The target is a bacterial YCII-related domain-containing protein: MQFMLQYYYDPTTQPAEDSPEAACEFQEWMARAKAMAEAGVSVAGAPLLPPETATTIRKTRGSFTTTDGPFAETKEVLGGFDLIEVADLDAALEWARNVPGDSGTVEVRPVMNLDDLG

The starting antibody Fv, numbered sequentially along each chain: VH: EVQLVESGGGLVQPGGSLRLSCAASGYTLSNHYVHWVRQAPGKGLEWIGGINPRNGVPIFSPKFKGRFTISADTSKNTAYLQMNSLRAEDTAVYYCARALVYNIFDYWGQGTLVTVSS VL: DIQMTQSPSSLSASVGDRVTITCRASSSISVYALHWYQQKPGKAPKLLIYSATILESGVPSRFSGSRSGTDFTLTISSLQPEDFATYYCQQSYFGTTFGQGTKVEIK

Backbone model:
Amino acid sequence: MQFMLQYYYDPTTQPAEDSPEAACEFQEWMARAKAMAEAGVSVAGAPLLPPETATTIRKTRGSFTTTDGPFAETKEVLGGFDLIEVADLDAALEWARNVPGDSGTVEVRPVMNLDDLG
Amino acid sequence: EVQLVESGGGLVQPGGSLRLSCAASGYTLSNHYVHWVRQAPGKGLEWIGGINPRNGVPIFSPKFKGRFTISADTSKNTAYLQMNSLRAEDTAVYYCARALVYNIFDYWGQGTLVTVSS
Amino acid sequence: DIQMTQSPSSLSASVGDRVTITCRASSSISVYALHWYQQKPGKAPKLLIYSATILESGVPSRFSGSRSGTDFTLTISSLQPEDFATYYCQQSYFGTTFGQGTKVEIK
Repeated sequence: MQFMLQYYYDPTTQPAEDSPEAACEFQEWMARAKAMAEAGVSVAGAPLLPPETATTIRKTRGSFTTTDGPFAETKEVLGGFDLIEVADLDAALEWARNVPGDSGTVEVRPVMNLDDLG
Repeated sequence: EVQLVESGGGLVQPGGSLRLSCAASGYTLSNHYVHWVRQAPGKGLEWIGGINPRNGVPIFSPKFKGRFTISADTSKNTAYLQMNSLRAEDTAVYYCARALVYNIFDYWGQGTLVTVSS
Repeated sequence: DIQMTQSPSSLSASVGDRVTITCRASSSISVYALHWYQQKPGKAPKLLIYSATILESGVPSRFSGSRSGTDFTLTISSLQPEDFATYYCQQSYFGTTFGQGTKVEIK
């Protein structure tokens, strides 16, 4: 089964980007990502650029508006994702609990299977 | 031990085609992205593109899109670079490299020389 | 495309010298998207530092990396004979581009 793991963080509580604390946490994220790849569960994954780099396109009744920034301003912002292939939700939750740091949110959502042969 | 071994280089006439192979050992090819980087004699490194071997989807530097294709055969643990309409400026050593997450190239092959001349 | 400009293009130094190499991005990039490689003549590149500051396993502690704005710096605190090589930076923020390289030669 495939699951999308989405990682959210509160930008007001993050250490400075070039601080030793940020580098240490990033190294833990990299070690986790490597472990997922070596276990064969990683399908895709990436950190996202900061939300101010986003562009939002809204379609309303066939017309488009384009705005800079994310579609919503929220306390926690999406910082990255992993698409994983594991046996079940319990396996996905085990990987979700294995995130570095002492705070943050992981949303685990099953991916719809569009392969209908079976 | 992780190893990448390029092969298929050699002398080819302008306008010709060549397929390079990147045989991986010590890990499962589908667990990591594979990239191609070239280096003309006495020059710097130039990224060509890469592939996710799990889904077969390539990415390319804009410079190389259209003339080169990248593929992978996970049953042979091998990635490929197909080069068409070769020109003298394509003369280079061609490396394949394994990417850690976030396009960090942690293992490189020894390279294979491609010489394009009459 | 993001261009990476290294300086100097080459330098001559003696064993024991402190060496500094700079890589400048043409636009702002994340510190996590900048990596450094060492290449000796006739050999493939070797990863030294990833994400600007993190040493790859087995790399000596005399190597270090830092960022100031769009300038990224590789420092060798006390140059050793095995450090004479060409050094490349790589950005992976948008696609991938390498700097043109910095050759470190014996004086």

All structures and binding effects here are computed predictions; none is measured.

## Mutant 1: heavy N55I

The starting design is the first reference. Its heavy N55, in CDR-H2, makes no consistent target contact. Would N55I hurt the binder's grip?

Result: No, it is predicted to improve it, and this mutant becomes the reference. I55 only grazes target V43, while heavy R54 gains packing against target S42. The benefit may come partly from settling that neighbor.

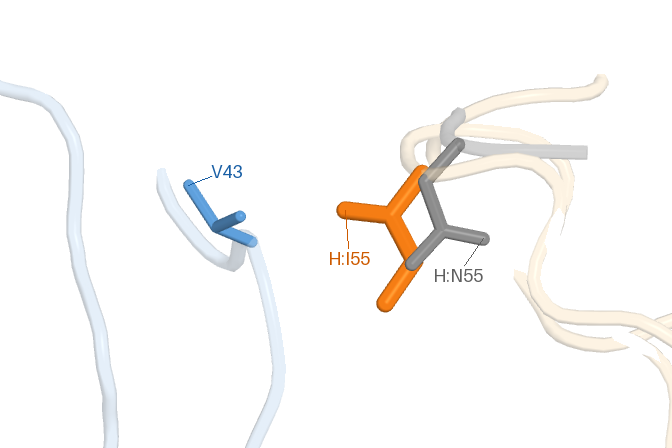
Heavy N55I near target V43, with the old side chain gray, the new one orange and target residues blue. Dashes in these pictures mark polar contacts in a single prediction; only those that persist from model to model count as bonds in the text.

## Mutant 2: heavy N31L

Heavy N31, in CDR-H1, rests against target A37 and hydrogen-bonds to its backbone. Is N31L an improvement or a regression?

Result: A predicted regression. Leucine keeps the packing, but its side chain cannot hydrogen-bond, which probably explains the cost. Heavy R54 also loses its packing against target S42.

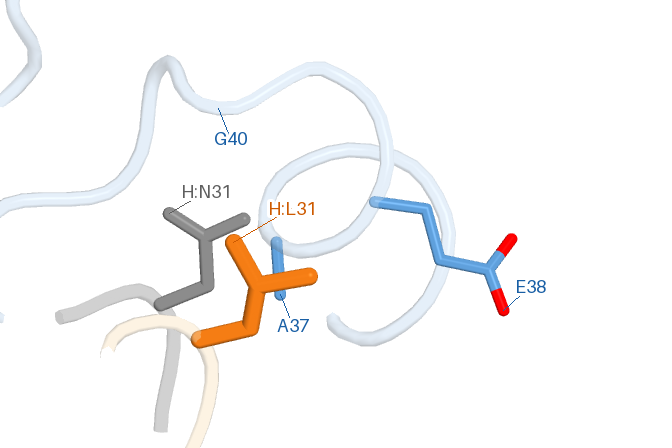
Heavy N31L with target A37, E38 and G40.

## Mutant 3: heavy H32D

Heavy H32, also in CDR-H1, lightly brushes target A37. Is H32D worth pursuing for binding?

Result: No, predicted binding is far worse, and the complex cannot be placed reliably. The histidine hydrogen-bonds to target E38 in the starting design, so an aspartate here plausibly repels that carboxylate.

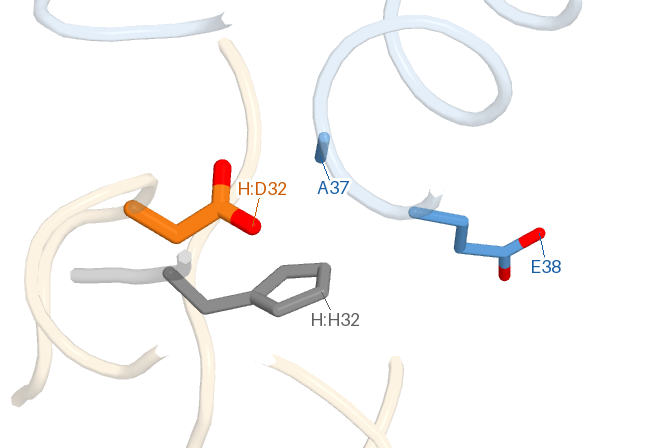
Heavy H32D with target A37 and E38.

## Mutant 4: light I54F

Light I54, in CDR-L2, lies against Q27 on a target helix. What would you expect I54F to do to binding?

Result: Strengthen it, according to the prediction, so this mutant becomes the reference. F54 reaches target A23 and F26 as well as Q27, and light Y32 gains hydrogen bonds to the backbone of target E17 and A22. The broad ring likely covers more of this largely nonpolar surface.

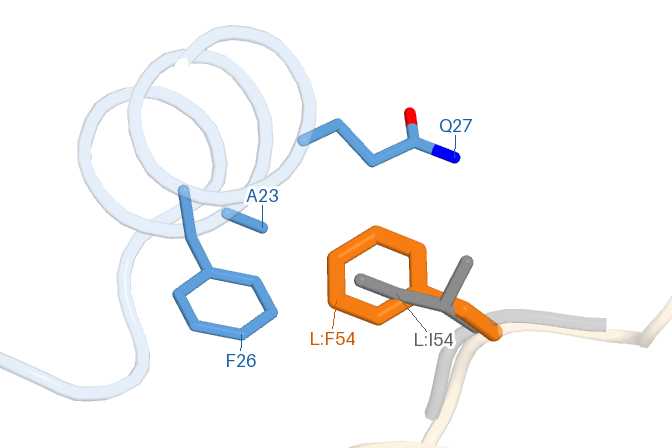
Light I54F with target A23, F26 and Q27.

## Mutant 5: light Y50I

Light Y50, a framework residue, contacts target M30. In what direction, if any, would Y50I move binding?

Result: Predicted binding stays about level, and the reference stands. Isoleucine also contacts target M30, although light F54 loses target F26. A nonpolar side chain seems sufficient here.

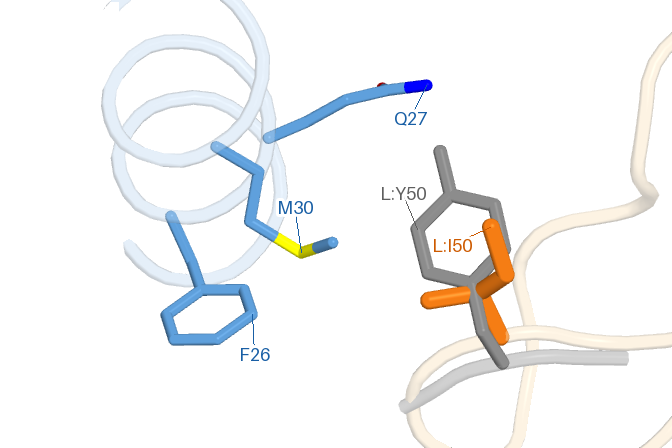
Light Y50I with target F26, Q27 and M30.

## Mutant 6: light Y32L

Light Y32, in CDR-L1, packs against target F26 and hydrogen-bonds to the backbone of target E17 and A22. Would Y32L hurt the binder's grip?

Result: Yes, it is predicted to weaken binding. Leucine retains only the contact with target F26. It lacks both the hydroxyl and the ring, and probably fills this space less well.

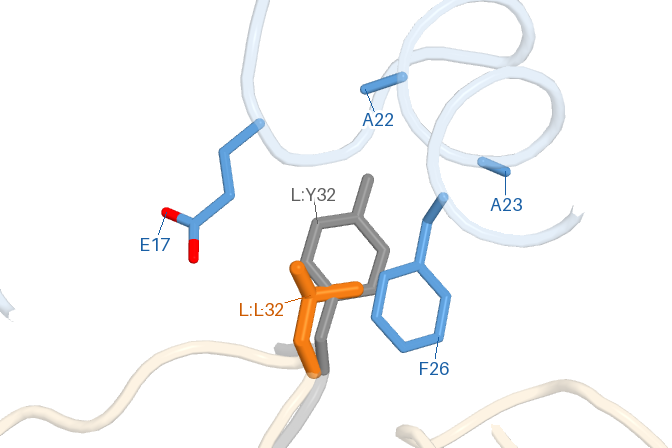
Light Y32L with target E17, A22, A23 and F26.

## Mutant 7: light S51F

Light S51, in CDR-L2, sits against target F26. Does S51F improve on the reference or fall behind it?

Result: It falls behind in predicted binding. F51 touches target F26 and M30, and heavy I104 also gains M30. However, light V31 loses its hold on target E17, and light F54 loses F26. The bulky ring may displace its neighbors.

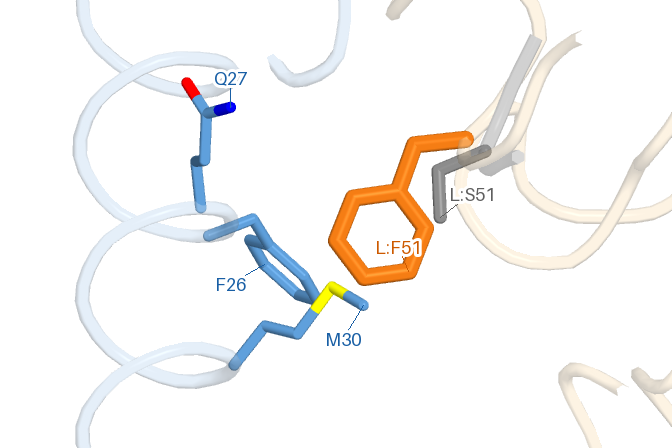
Light S51F with target F26, Q27 and M30.

## Mutant 8: heavy V101I

Heavy V101, in CDR-H3, packs against target M30 and A33. Is V101I worth pursuing?

Result: Not for binding, which is predicted to be about unchanged. Isoleucine adds target P47, and heavy Y102 and I104 gain contacts, but light Y50 loses target M30. The extra methylene appears to fit without paying off, so valine stays.

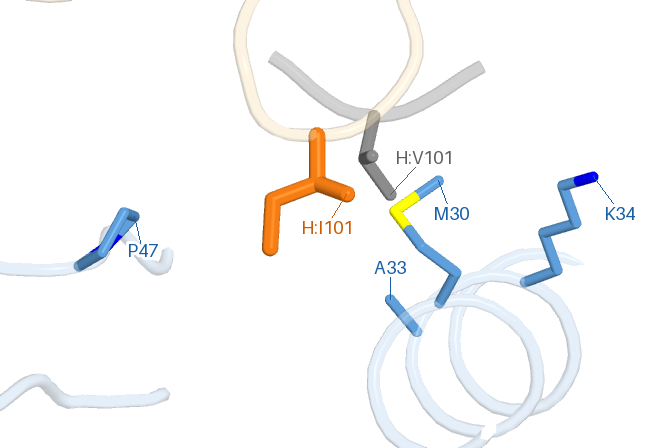
Heavy V101I with target M30, A33, K34 and P47.

## Mutant 9: heavy Y102P and light Y93W

Heavy Y102, in CDR-H3, contacts target A46 and P47, while light Y93, in CDR-L3, contacts target L49. What would you expect Y102P and Y93W together to do to binding?

Result: Probably weaken it. W93 reaches target L49 and P50, but P102 makes no lasting contact, and heavy V101 and light Y50 lose their packing on the target. Proline may distort CDR-H3, though neither substitution is tested alone.

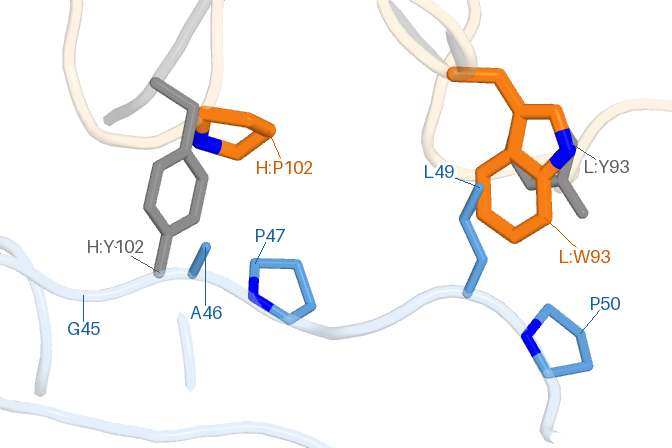
Heavy Y102P and light Y93W with target G45, A46, P47, L49 and P50.

## Mutant 10: heavy Y33S

Heavy Y33, in CDR-H1, has no stable contact with the target. Which way, if any, would Y33S move binding?

Result: Predicted binding hardly moves, and the reference is kept. Serine makes no stable contact either, while heavy V101, heavy Y102 and light Y50 rearrange their packing. The ring seems dispensable for binding.

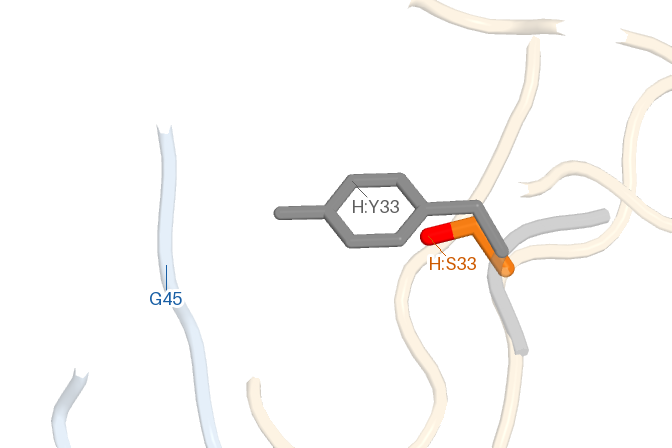
Heavy Y33S near target G45.

## Mutant 11: heavy R54E and light S30R

Heavy R54, in CDR-H2, hydrogen-bonds to the backbone of target G40 and S42 and packs against S42 and V43. Light S30, in CDR-L1, just grazes target E17. Would R54E with S30R hurt the binder's grip?

Result: Yes, predicted binding is far weaker, and no dependable pose emerges. Glutamate cannot donate hydrogen bonds to backbone carbonyls as arginine does. That makes R54E the likelier cause, but S30R may contribute.

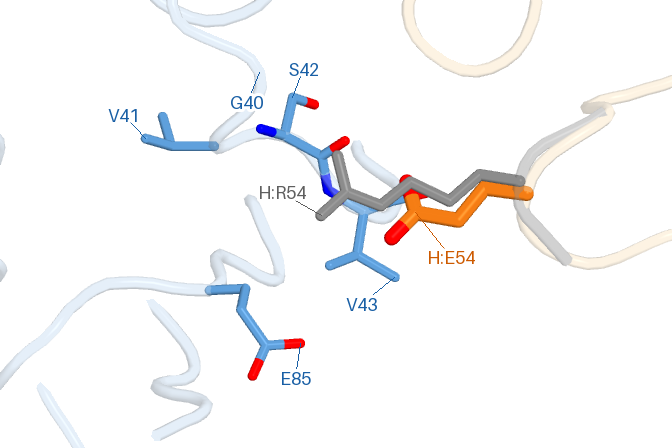
Heavy R54E, laid onto the earlier design's pose, with target G40, V41, S42, V43 and E85.

## Mutant 12: light Y93G

Light Y93 rests on L49 in a target loop. Is Y93G an improvement or a regression?

Result: A regression in predicted binding. Glycine loses the contact, and although light F94 picks up target L49, that apparently does not replace the tyrosine. Glycine may also loosen CDR-L3.

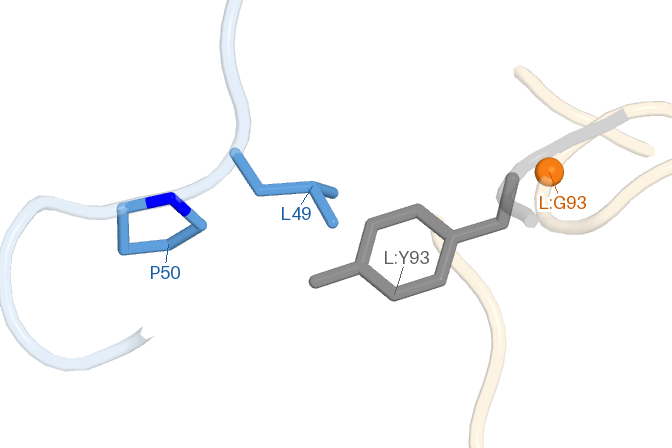
Light Y93G with target L49 and P50.

## Mutant 13: light S30Y and Y32F

Light S30 skims target E17, while light Y32 contacts target F26 and hydrogen-bonds to the backbone of E17 and A22. Is S30Y with Y32F worth pursuing?

Result: Not for binding, which is predicted to be on par, so neither substitution is kept. Y30 meets target F26, and F32 packs against A22, A23 and F26, while light F54 loses F26. New packing may offset the lost hydrogen bonds.

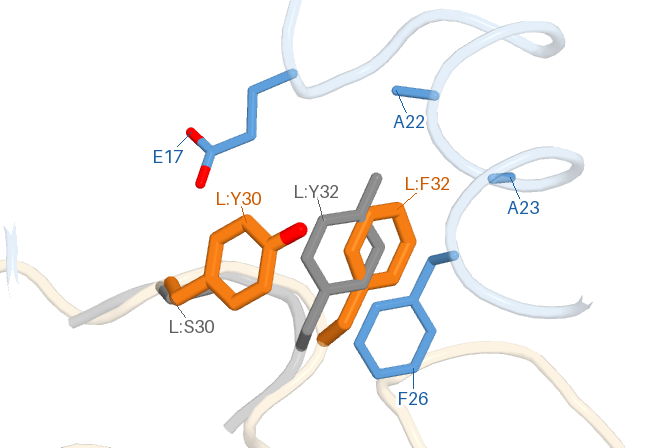
Light S30Y and Y32F with target E17, A22, A23 and F26.

## Mutant 14: heavy Y102F

Heavy Y102 lies against target A46 and P47. What would you expect Y102F to do to binding?

Result: Probably very little, so tyrosine remains. F102 packs against target F26 and P47, while light Y50 loses target M30. The ring seems to do the work, with little need for the hydroxyl.

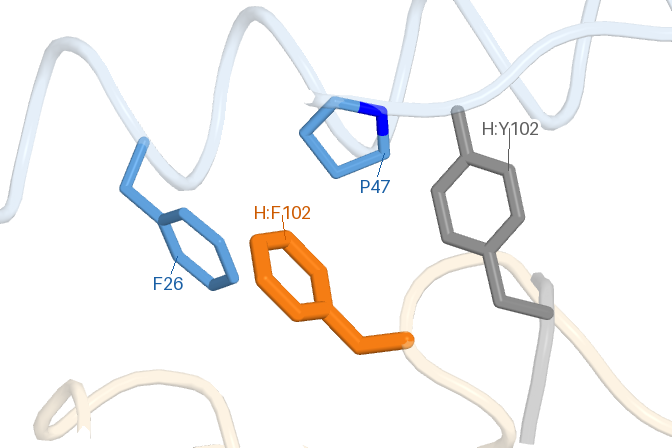
Heavy Y102F with target F26 and P47, the old binder laid onto the new pose.

## Mutant 15: light V31I and Y32F

Light V31, in CDR-L1, packs against target E17 and hydrogen-bonds to it through its own backbone. Light Y32 contacts target F26 and bonds to the backbone of E17 and A22. In what direction, if any, would V31I with Y32F move binding?

Result: Upward in the prediction, and this mutant becomes the reference. I31 preserves both interactions with target E17. F32 trades its hydrogen bonds for packing across target E17, A22, A23 and F26, and heavy Y102 gains F26. A snugger nonpolar fit is plausible, but neither substitution can be credited alone.

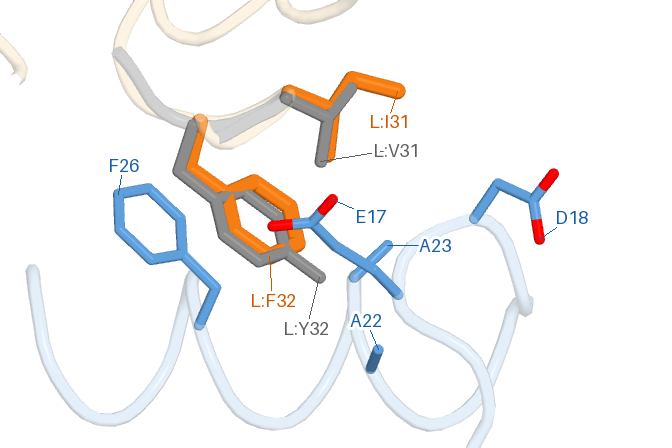
Light V31I and Y32F with target E17, D18, A22, A23 and F26.

## The overall best

Mutant 15 carries heavy N55I and light V31I, Y32F and I54F. It is predicted to bind far better than the starting design, with moderate confidence in the modelled interface.

Its sequence: VH: EVQLVESGGGLVQPGGSLRLSCAASGYTLSNHYVHWVRQAPGKGLEWIGGINPRIGVPIFSPKFKGRFTISADTSKNTAYLQMNSLRAEDTAVYYCARALVYNIFDYWGQGTLVTVSS VL: DIQMTQSPSSLSASVGDRVTITCRASSSISIFALHWYQQKPGKAPKLLIYSATFLESGVPSRFSGSRSGTDFTLTISSLQPEDFATYYCQQSYFGTTFGQGTKVEIK

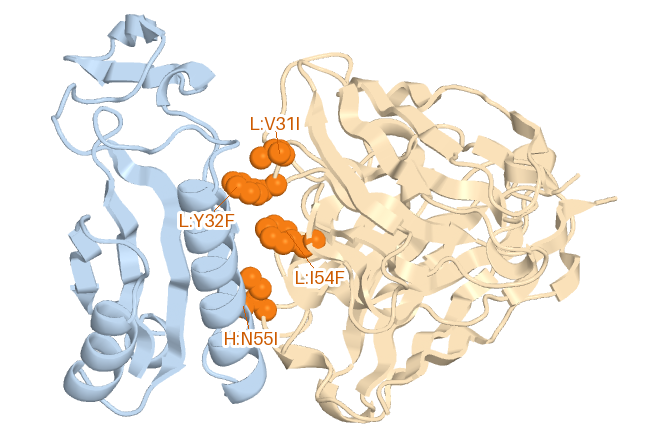
The whole final complex, with the target pale blue, the binder pale orange and side chains that differ from the start as orange spheres.

## What this target wants

The predictions favor nonpolar coverage of the target's helical face at A22, A23, F26, M30 and A33. Aromatic rings suit light 32, light 54 and heavy 102, with no evident need for a hydroxyl. Valine or isoleucine serves at heavy 101, and tyrosine or isoleucine at light 50. Light 93 does better with tyrosine than glycine against target L49.

Around this patch, they favor keeping the polar anchors: heavy N31 on the backbone of target A37, and heavy R54 on that of G40 and S42, with isoleucine next door at heavy 55. Target E17 is held by light S30, the backbone of light I31 and a salt bridge from light R67.

They disfavor bulk at light 51, leucine at light 32 or heavy 31, and aspartate at heavy 32. Glutamate at heavy 54 and proline at heavy 102 also look risky, though each appears only alongside another substitution. Added contacts tend not to help when neighboring residues lose theirs.